The target is a PTS EIIA type-2 domain-containing protein from a Poribacteria bacterium.

Target sequence: MNLSEALMAGGIKELSSSEKYGAINELIELADQKGLLNDKAKFKEAVVNRERQQSTGLENGVAVPHALSEGVREVFACLGISKDGVEFQTLDGKPAKLIFLIGAPPAMNTDYLSVLSKVARMFIRPEMRRKVLEAPSPEDVMRIIKEEELRMSGGVLFR

Starting binder sequence: MSEKEKELKKEVEEKLSQIRFGIKHYKQILFDAQNIVKNSSDKEGLKAVYPMIKEFKEMIELLEKAYKETKKLL

Predicted structure:
């Protein structure tokens, strides 16, 4: 499953919270509004528990809060964008500006792992982080991501 | 330090940052995949997960080797 397909389900929004769990909650509410959750409270508990095991705050302004949960109807991704950044206890101490909430039911674990892997492969590139942060609209963000997916299907990760 | 040396150092440090991002993210994904194996009662459903775990481990190994080699350029 491609990242763009998961994002079409969940959507893209500008975040208003500056705190980790506030930002996670905003994205959970987005997923709920999209009809992606059978049990919002159960999914929220799974995301919080997963984050407490190992923080998903990475380097260079990216965080990827995620969970498998029976409270999720299908694989989805919600992208939150924060101009000012969210405190996410990242390893480099920098605030997170791109936050991918990824959820799936346990029966779809391979699609879930695939979407997580594609965020890694795509956003390892600083140009991708910059393009998405500078994009003027969610529609442009989606176009940028789809264009990179085409480039990645041409297949050179290590150049 | 010359402008050429500063430019090379910046490029190497940017590459190191990209590699660190990849290592950390794939280690997170590997952790999740290993937990799926540990917590699942559906052994048939895990057949597709094991090749993914192998791929994630190989990617981490590759990135760690690339980090070590790239750091030598500083």
């Amino acid at each position: 499953m491609n990242l763009s397909e998961a994002l079409m389900a969940g959507g893209i929004k500008e975040l208003s919270s500056s705190e980790k769990y506030g930002a996670i909650n905003e994205l959970i509410e987005l997923a709920d509004q999209k009809g992606l959750l059978n049990d919002k409270a159960k999914f929220k508990e799974a995301v919080v528990n997963r984050e407490r095991q190992q923080s998903t705050g990475l380097e260079n302004g990216v965080a990827v809060p995620h969970a498998l949960s029976e409270g999720v109807r299908e694989v989805f991704a919600c992208l939150g964008i924060s101009k000012d950044g969210v405190e996410f206890q990242t390893l480099d101490g920098k605030p997170a500006k791109l936050i991918f909430l990824i959820g799936a039911p346990p029966a779809m674990n391979t699609d879930y792992l695939s979407v997580l892997s594609k965020v890694a492969r795509m956003f390892i590139r600083p140009e991708m982080r910059r393009k998405v942060l500078e994009a003027p609209s969610p529609e442009d963000v989606m176009r940028i991501i789809k264009e990179e997916e085409l480039r990645m299907s041409g297949g050179v990760l290590f150049r | 330090m010359s402008e050429k040396e500063k430019e090379l150092k910046k490029e190497v440090e940017e590459k190191l940052s990209q590699i660190r991002f990849g290592i950390k993210h794939y280690k997170q994904i590997l952790f999740d995949a290993q937990n799926i194996v540990k917590n699942s009662s559906d052994k048939e459903g895990l057949k597709a997960v094991y090749p993914m775990i192998k791929e994630f481990k190989e990617m981490i190994e590759l990135l760690e080797k690339a980090y070590k080699e790239t750091k030598k350029l500083l």

All structures and binding outcomes here are computed predictions, not measurements.

Ala48, in the binder's second helix, only grazes the target's Thr110. Can you tell me whether Ala48→Ile improves or worsens predicted binding?

It worsens it, so the starting design remains the incumbent, the best so far and the basis for the next trial. Isoleucine packs against Thr110, while the binder's Met59 loses the target's Leu157. The larger, branched side chain may fit awkwardly here despite the added contact.

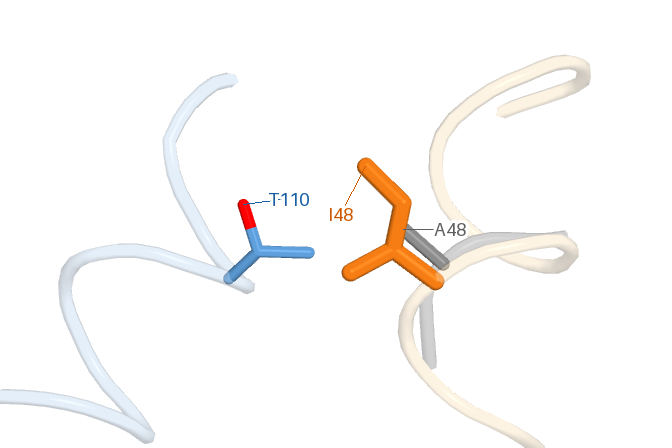
Ala48→Ile beside the target's Thr110, with the old side chain in gray, the new one in orange and target residues in blue. Each close-up shows one of several predicted models, with close polar atoms joined by dashes; the text follows the consensus of the predictions, so the two can differ.

Lys24, in the binder's first helix, rests on Leu91 in a target loop. Is the Lys24→His variant predicted to bind more tightly or more loosely than the incumbent?

More tightly, and it becomes the incumbent. Histidine keeps the Leu91 contact; elsewhere, the binder's Gln28 gains the target's Gln54 and Met59 loses Leu157. These shifts do not clearly explain the gain.

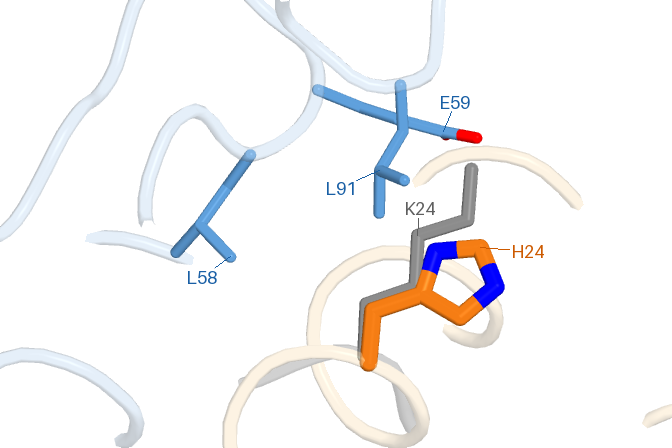
Lys24→His with the target's Leu58, Glu59 and Leu91.

The binder's first-helix Gln28 lies against the target's Gln54 and hydrogen-bonds to its Arg50 and the backbone of its Ser55. Is Gln28→Asn something I'd regret ordering?

Not really; predicted binding is about the same, and the incumbent stays. Asparagine preserves these contacts, so a shorter amide apparently reaches far enough.

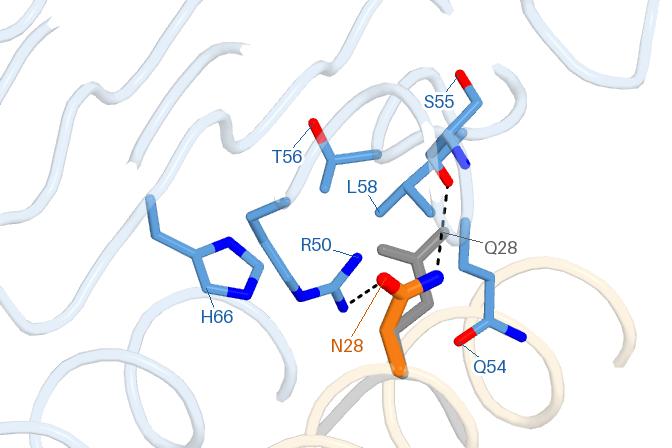
Gln28→Asn with the target's Arg50, Gln54, Ser55 and nearby residues.

Would you expect Gln28→Ser, at that same position touching the target's Arg50, Gln54 and Ser55, to loosen the binder's hold?

No, the modelled hold is comparable, and glutamine stays. Serine keeps only the hydrogen bond to Arg50, while the binder's His25 trades the target's Val119 for Val64 and bonds to the backbone of Leu116 and Ala120. Either the lost contacts matter little or this rearrangement compensates.

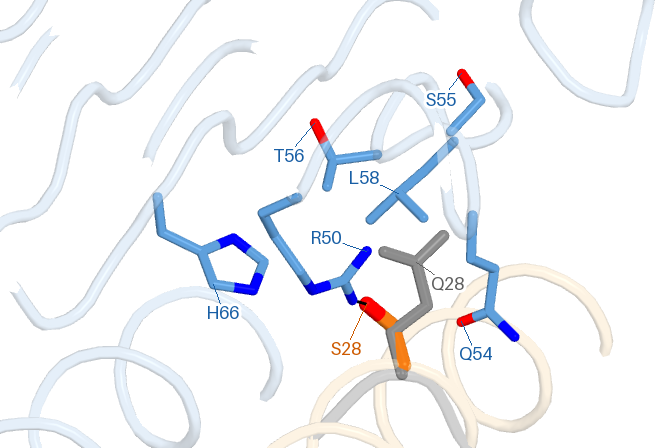
Gln28→Ser with the target's Arg50, Gln54, Ser55 and nearby residues.

The binder's first-helix Ile29 sits against Leu116 and Ser117 on a target helix. Does the Ile29→Leu variant show enhanced predicted affinity?

No, it is diminished, and isoleucine stays. Leucine touches the same residues, but the binder's His25 loses the target's Val119 and Gln28 loses Gln54. Since the two side chains match in size, the different branching probably disturbs the fit of their neighbors.

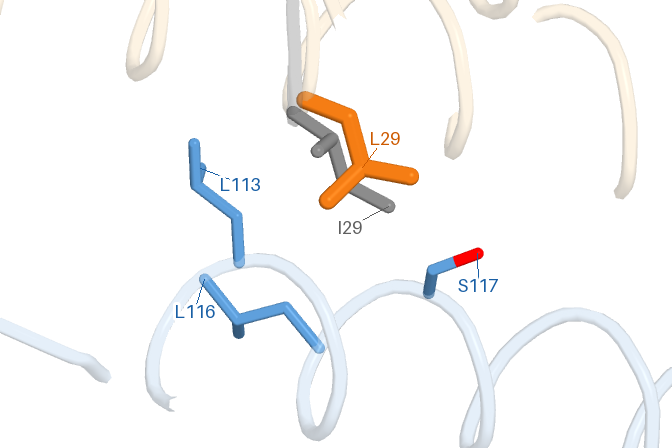
Ile29→Leu with the target's Leu113, Leu116 and Ser117.

Glu14, in the binder's first helix, has no lasting contact with the target. Does Glu14→Leu improve or worsen predicted binding?

Neither; it looks neutral and is not kept. Leucine finds no steady partner either, so its hydrophobic surface presumably has nothing to bury against.

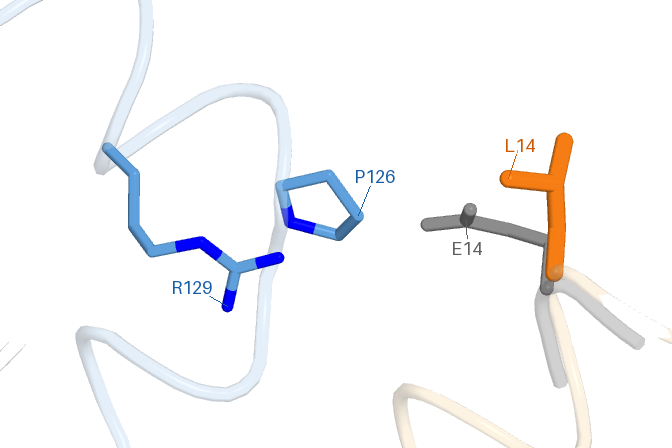
Glu14→Leu with the target's Pro126 and Arg129.

The binder's second-helix Val49 just brushes the target's Asn109, Thr110 and Leu113. Would you kindly tell me whether Val49→Ala is modelled to bind more tightly or more loosely?

Far more loosely, unfortunately, so valine stays. Alanine has no steady target contact, but losing such light touches hardly explains so large a drop. Valine may fill space that holds the binder's helices in position against the target.

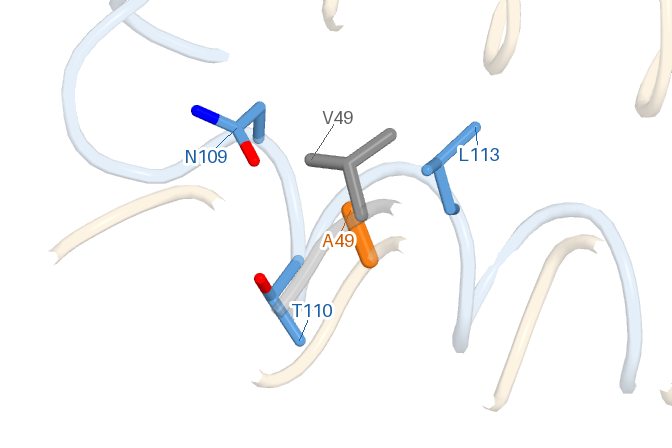
Val49→Ala with the target's Asn109, Thr110 and Leu113.

His25, in the binder's first helix, lies on the target's Leu58, Val119 and Ala120. Would I regret ordering His25→Phe?

No, it improves predicted binding and becomes the incumbent. Phenylalanine keeps those contacts and adds the target's Val64, although the binder's Arg20 loses its salt bridge to the target's Glu59. The patch is hydrophobic, so the likely benefit is that it no longer has to bury histidine's polar nitrogens.

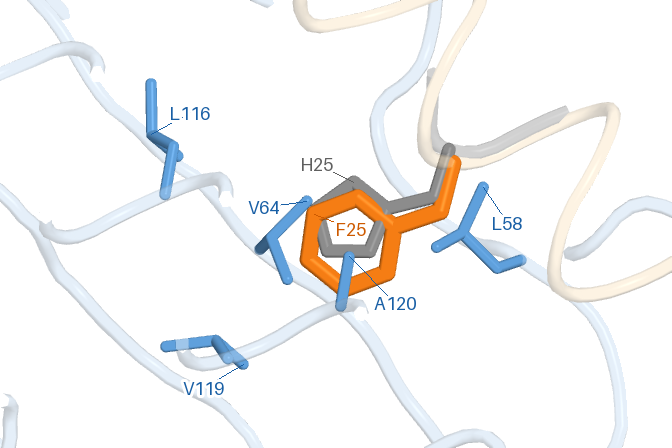
His25→Phe with the target's Leu58, Val64, Leu116, Val119 and Ala120.

With Phe25 in place, the binder's Gln28 bonds to the target's Arg50 and Ser55 and rests against its Gln54 and Thr56. Would you expect Gln28→Asn to loosen the hold in this setting?

No, the predicted hold is about the same, and glutamine stays. Asparagine gives up the packing but still hydrogen-bonds to Arg50 and the Ser55 backbone, while the binder's Phe31 picks up Gln54. Side-chain length again seems unimportant.

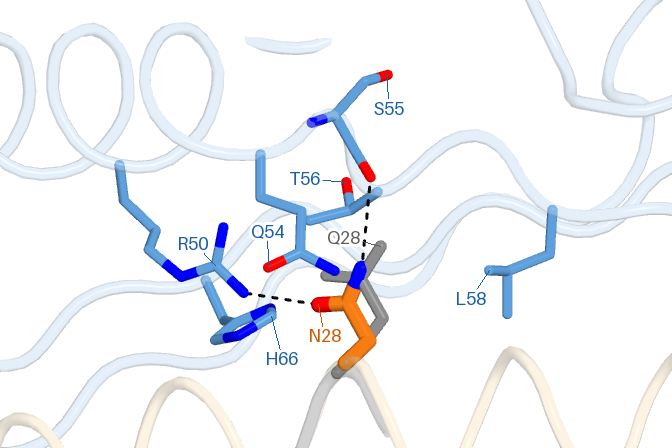
Gln28→Asn in the Phe25 design, with the target's Arg50, Gln54, Ser55 and Thr56.

The binder's second-helix Glu58 makes no steady target contact. Does Glu58→Leu enhance predicted affinity over the incumbent?

No, it is comparable, and the mutation is dropped. Leucine is also out of the target's reach, which probably makes the lost charge irrelevant.

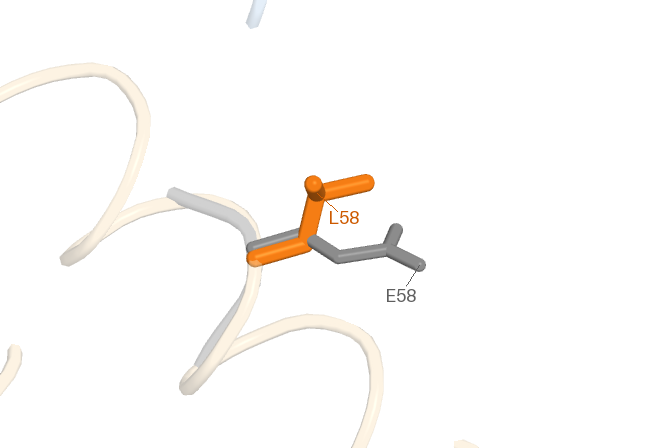
Glu58→Leu, with no target residue close enough to draw.

The binder's first-helix Phe31 leans on the target's Arg50. Can you tell me whether Phe31→Ile helps or hurts predicted binding?

Neither, so phenylalanine stays. Isoleucine merely grazes the target's Gln54, and the binder's Asp32 stops packing against the target's His66. An aromatic ring can interact favorably with arginine, but here it seems to contribute little.

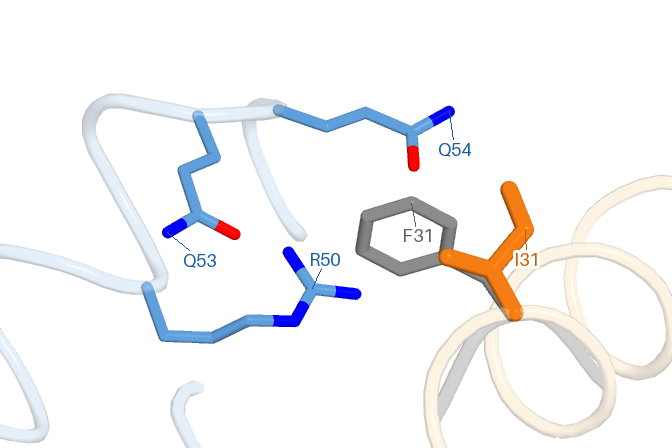
Phe31→Ile with the target's Arg50, Gln53 and Gln54.

Tyr50, in the binder's second helix, has no stable contact with the target. Is Tyr50→Glu predicted to bind more tightly or more loosely?

Neither; it does about as well and is not adopted. Glutamate finds no partner, though the binder's Val49 settles against the target's Leu113. The position is probably too remote for its chemistry to matter.

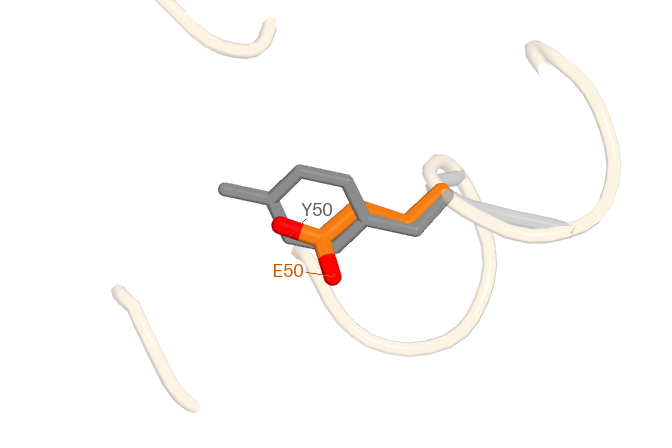
Tyr50→Glu, with no target residue close enough to draw.

The binder's second-helix Met52 spans Thr110, Leu113 and Ser114 on a target helix. Is Met52→Thr an order I'd regret?

Probably; predicted binding gets worse, and methionine stays. Threonine reaches only Leu113, and the binder's Ala48 meeting Thr110 does not make up the difference. A short, polar side chain likely cannot cover this surface as long, flexible methionine does.

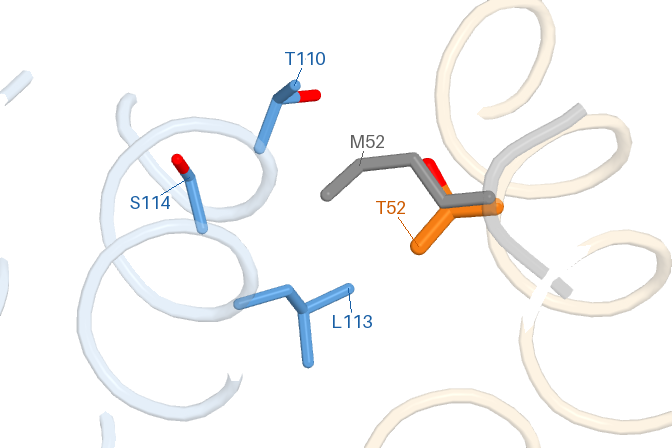
Met52→Thr with the target's Thr110, Leu113 and Ser114.

In the incumbent, His24 packs against the target's Leu91 and Glu59 and hydrogen-bonds to the latter. Would you expect His24→Arg to loosen the hold?

No, the computed hold is much the same, and histidine stays. Arginine keeps Leu91 and forms a salt bridge with Glu59, as does the binder's Arg20. Salt bridges near solvent often gain little over a hydrogen bond, which may be the case here.

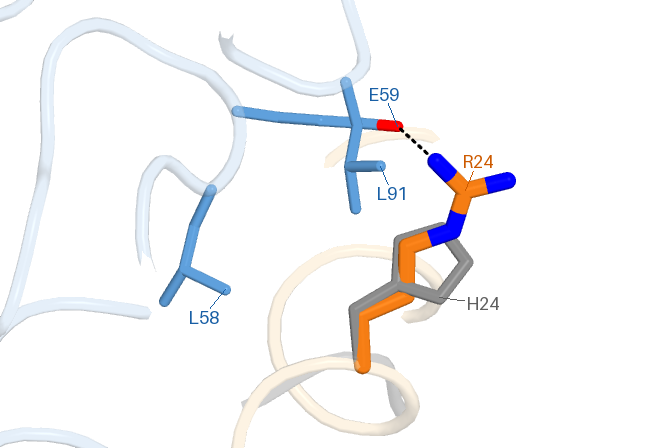
His24→Arg with the target's Leu58, Glu59 and Leu91.

Pro51, in the binder's second helix, makes no lasting target contact. Does the Pro51→Gln variant show enhanced predicted affinity?

No, it is comparable, and proline stays. Glutamine also remains clear of the target. It generally suits a helix better than proline, but any such benefit does not seem to reach the interface.

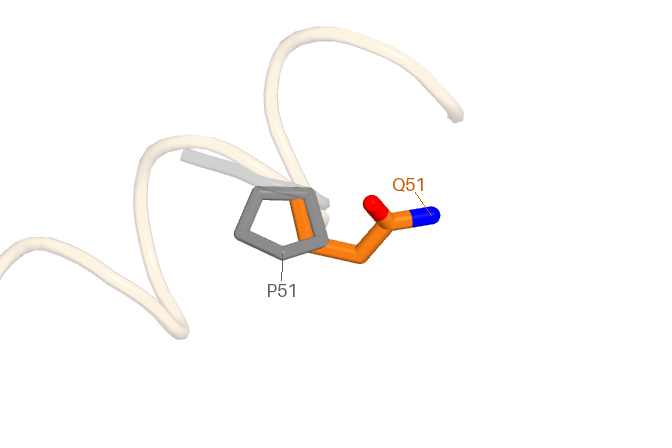
Pro51→Gln, with no target residue close enough to draw.

The binder's second-helix Leu46 skims the target's Asn109. Does Leu46→Glu improve or worsen predicted binding?

Neither; it looks neutral and is set aside. Glutamate has no steady target contact, suggesting that leucine's glancing touch is worth little.

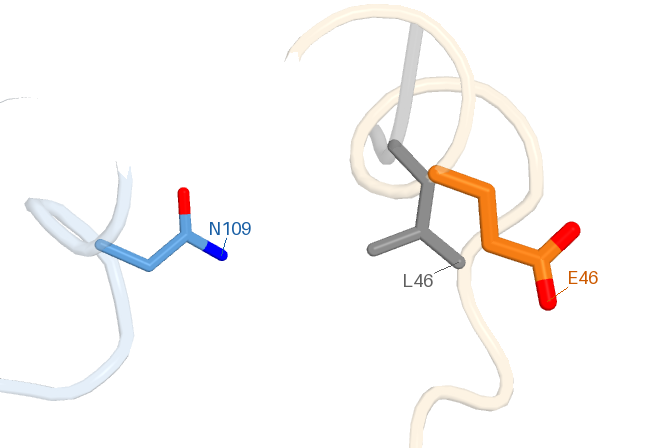
Leu46→Glu with the target's Asn109.

The binder's Phe31 still rests on the target's Arg50. Would you be so kind as to say whether Phe31→Ser binds more tightly or more loosely in the model?

Neither, and the incumbent stands. Serine makes no steady contact; the binder's Asp32 loses its packing on the target's His66, while Ala48 gains Thr110. Together with the isoleucine trial, this suggests that position 31 needs neither a ring nor bulk.

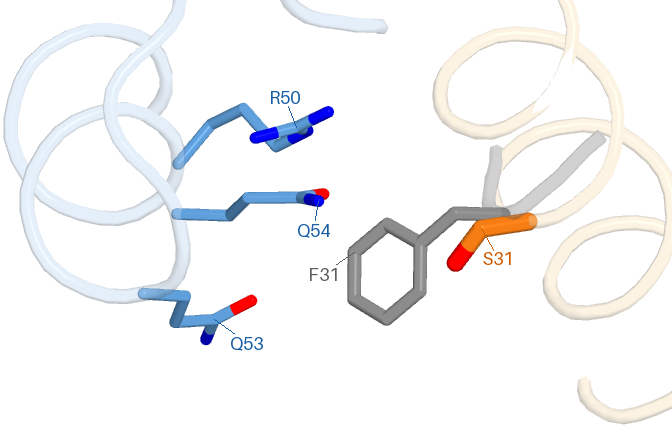
Phe31→Ser with the target's Arg50, Gln53 and Gln54.

The binder's Phe25 covers the target's Leu58, Val64, Val119 and Ala120. Is Phe25→Ala something I'd regret ordering?

Not really; predicted binding is about unchanged, though phenylalanine stays. Alanine only brushes Leu58 and Ala120. Elsewhere, the binder's Arg20 regains its salt bridge to the target's Glu59 and Phe21 forms a backbone hydrogen bond with it, while His24 stops packing on Glu59 and Phe56 loses Leu113. The new bonds may compensate, or being nonpolar may matter more here than being large.

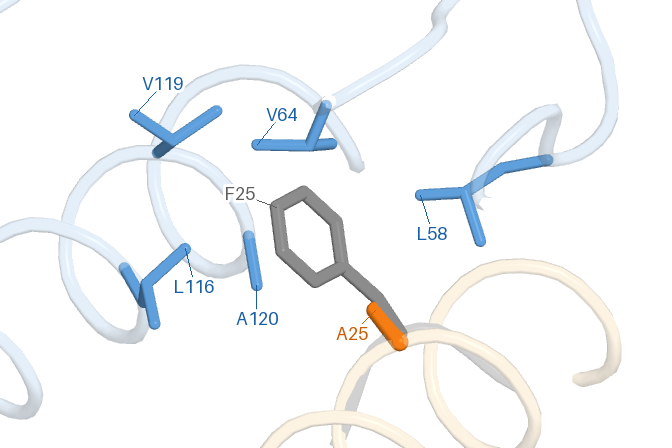
Phe25→Ala with the target's Leu58, Val64, Leu116, Val119 and Ala120.

In the incumbent, first-helix Arg20 only grazes the target's Glu59. Would you expect Arg20→Glu to loosen the hold?

No, the predicted hold is similar, and arginine stays. Glutamate touches Glu59 just as lightly, and the binder's Phe21 now packs against that residue. The like charges probably stay far enough apart, or exposed enough to water, to repel little.

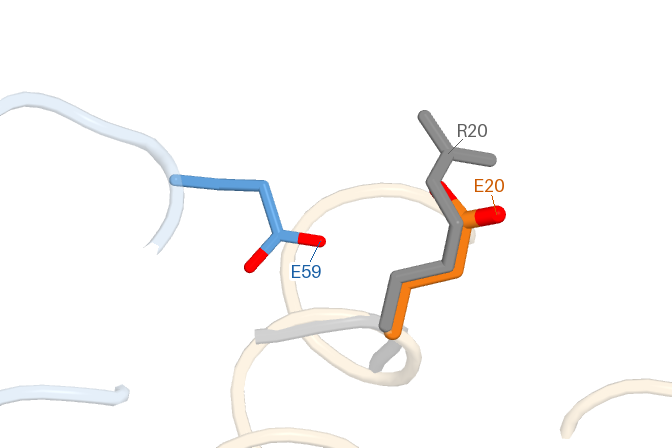
Arg20→Glu with the target's Glu59.

The best design overall carries Lys24→His + His25→Phe. It is predicted to bind far better than the starting design, and its interface is modelled with confidence.

Final binder sequence: MSEKEKELKKEVEEKLSQIRFGIHFYKQILFDAQNIVKNSSDKEGLKAVYPMIKEFKEMIELLEKAYKETKKLL

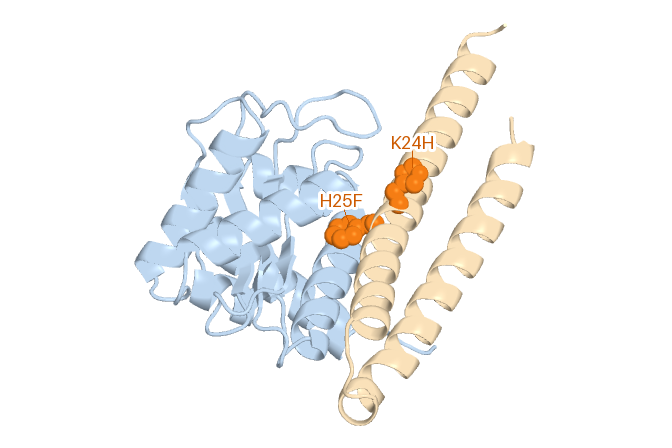
The whole final complex, with the target in pale blue, the binder in pale orange and the side chains that differ from the start as orange spheres.

What, then, does this target want from a binder?

The predictions favor nonpolar side chains along the target surface that runs from Thr110 to Ile124 and adjoins Leu58 and Val64. On the binder's first helix, that means isoleucine rather than leucine at 29, and phenylalanine rather than histidine at 25, where alanine does about as well. On the second helix, they favor the reach of Met52, the bulk of Val49 and the smallness of Ala48. The binder's Phe21, Tyr26, Ala33, Ile36 and Phe56 also pack against the target, but no trial tests them.

Among the polar contacts, the predictions favor histidine over lysine at 24, beside the target's Glu59 and Leu91, with arginine a comparable choice. Position 28 accepts glutamine, asparagine or serine, all of which hydrogen-bond to the target's Arg50. The binder's Asp32 pairs with the target's Arg50 and His66, and its Ser17 with Asn60, though their importance is untested.

Binder positions 14, 20, 31, 46, 50, 51 and 58 tolerate the mutations tried, with no predicted gain. The changes to avoid are isoleucine at 48, leucine at 29, threonine at 52 and above all alanine at 49, where a residue that scarcely meets the target matters greatly to predicted binding.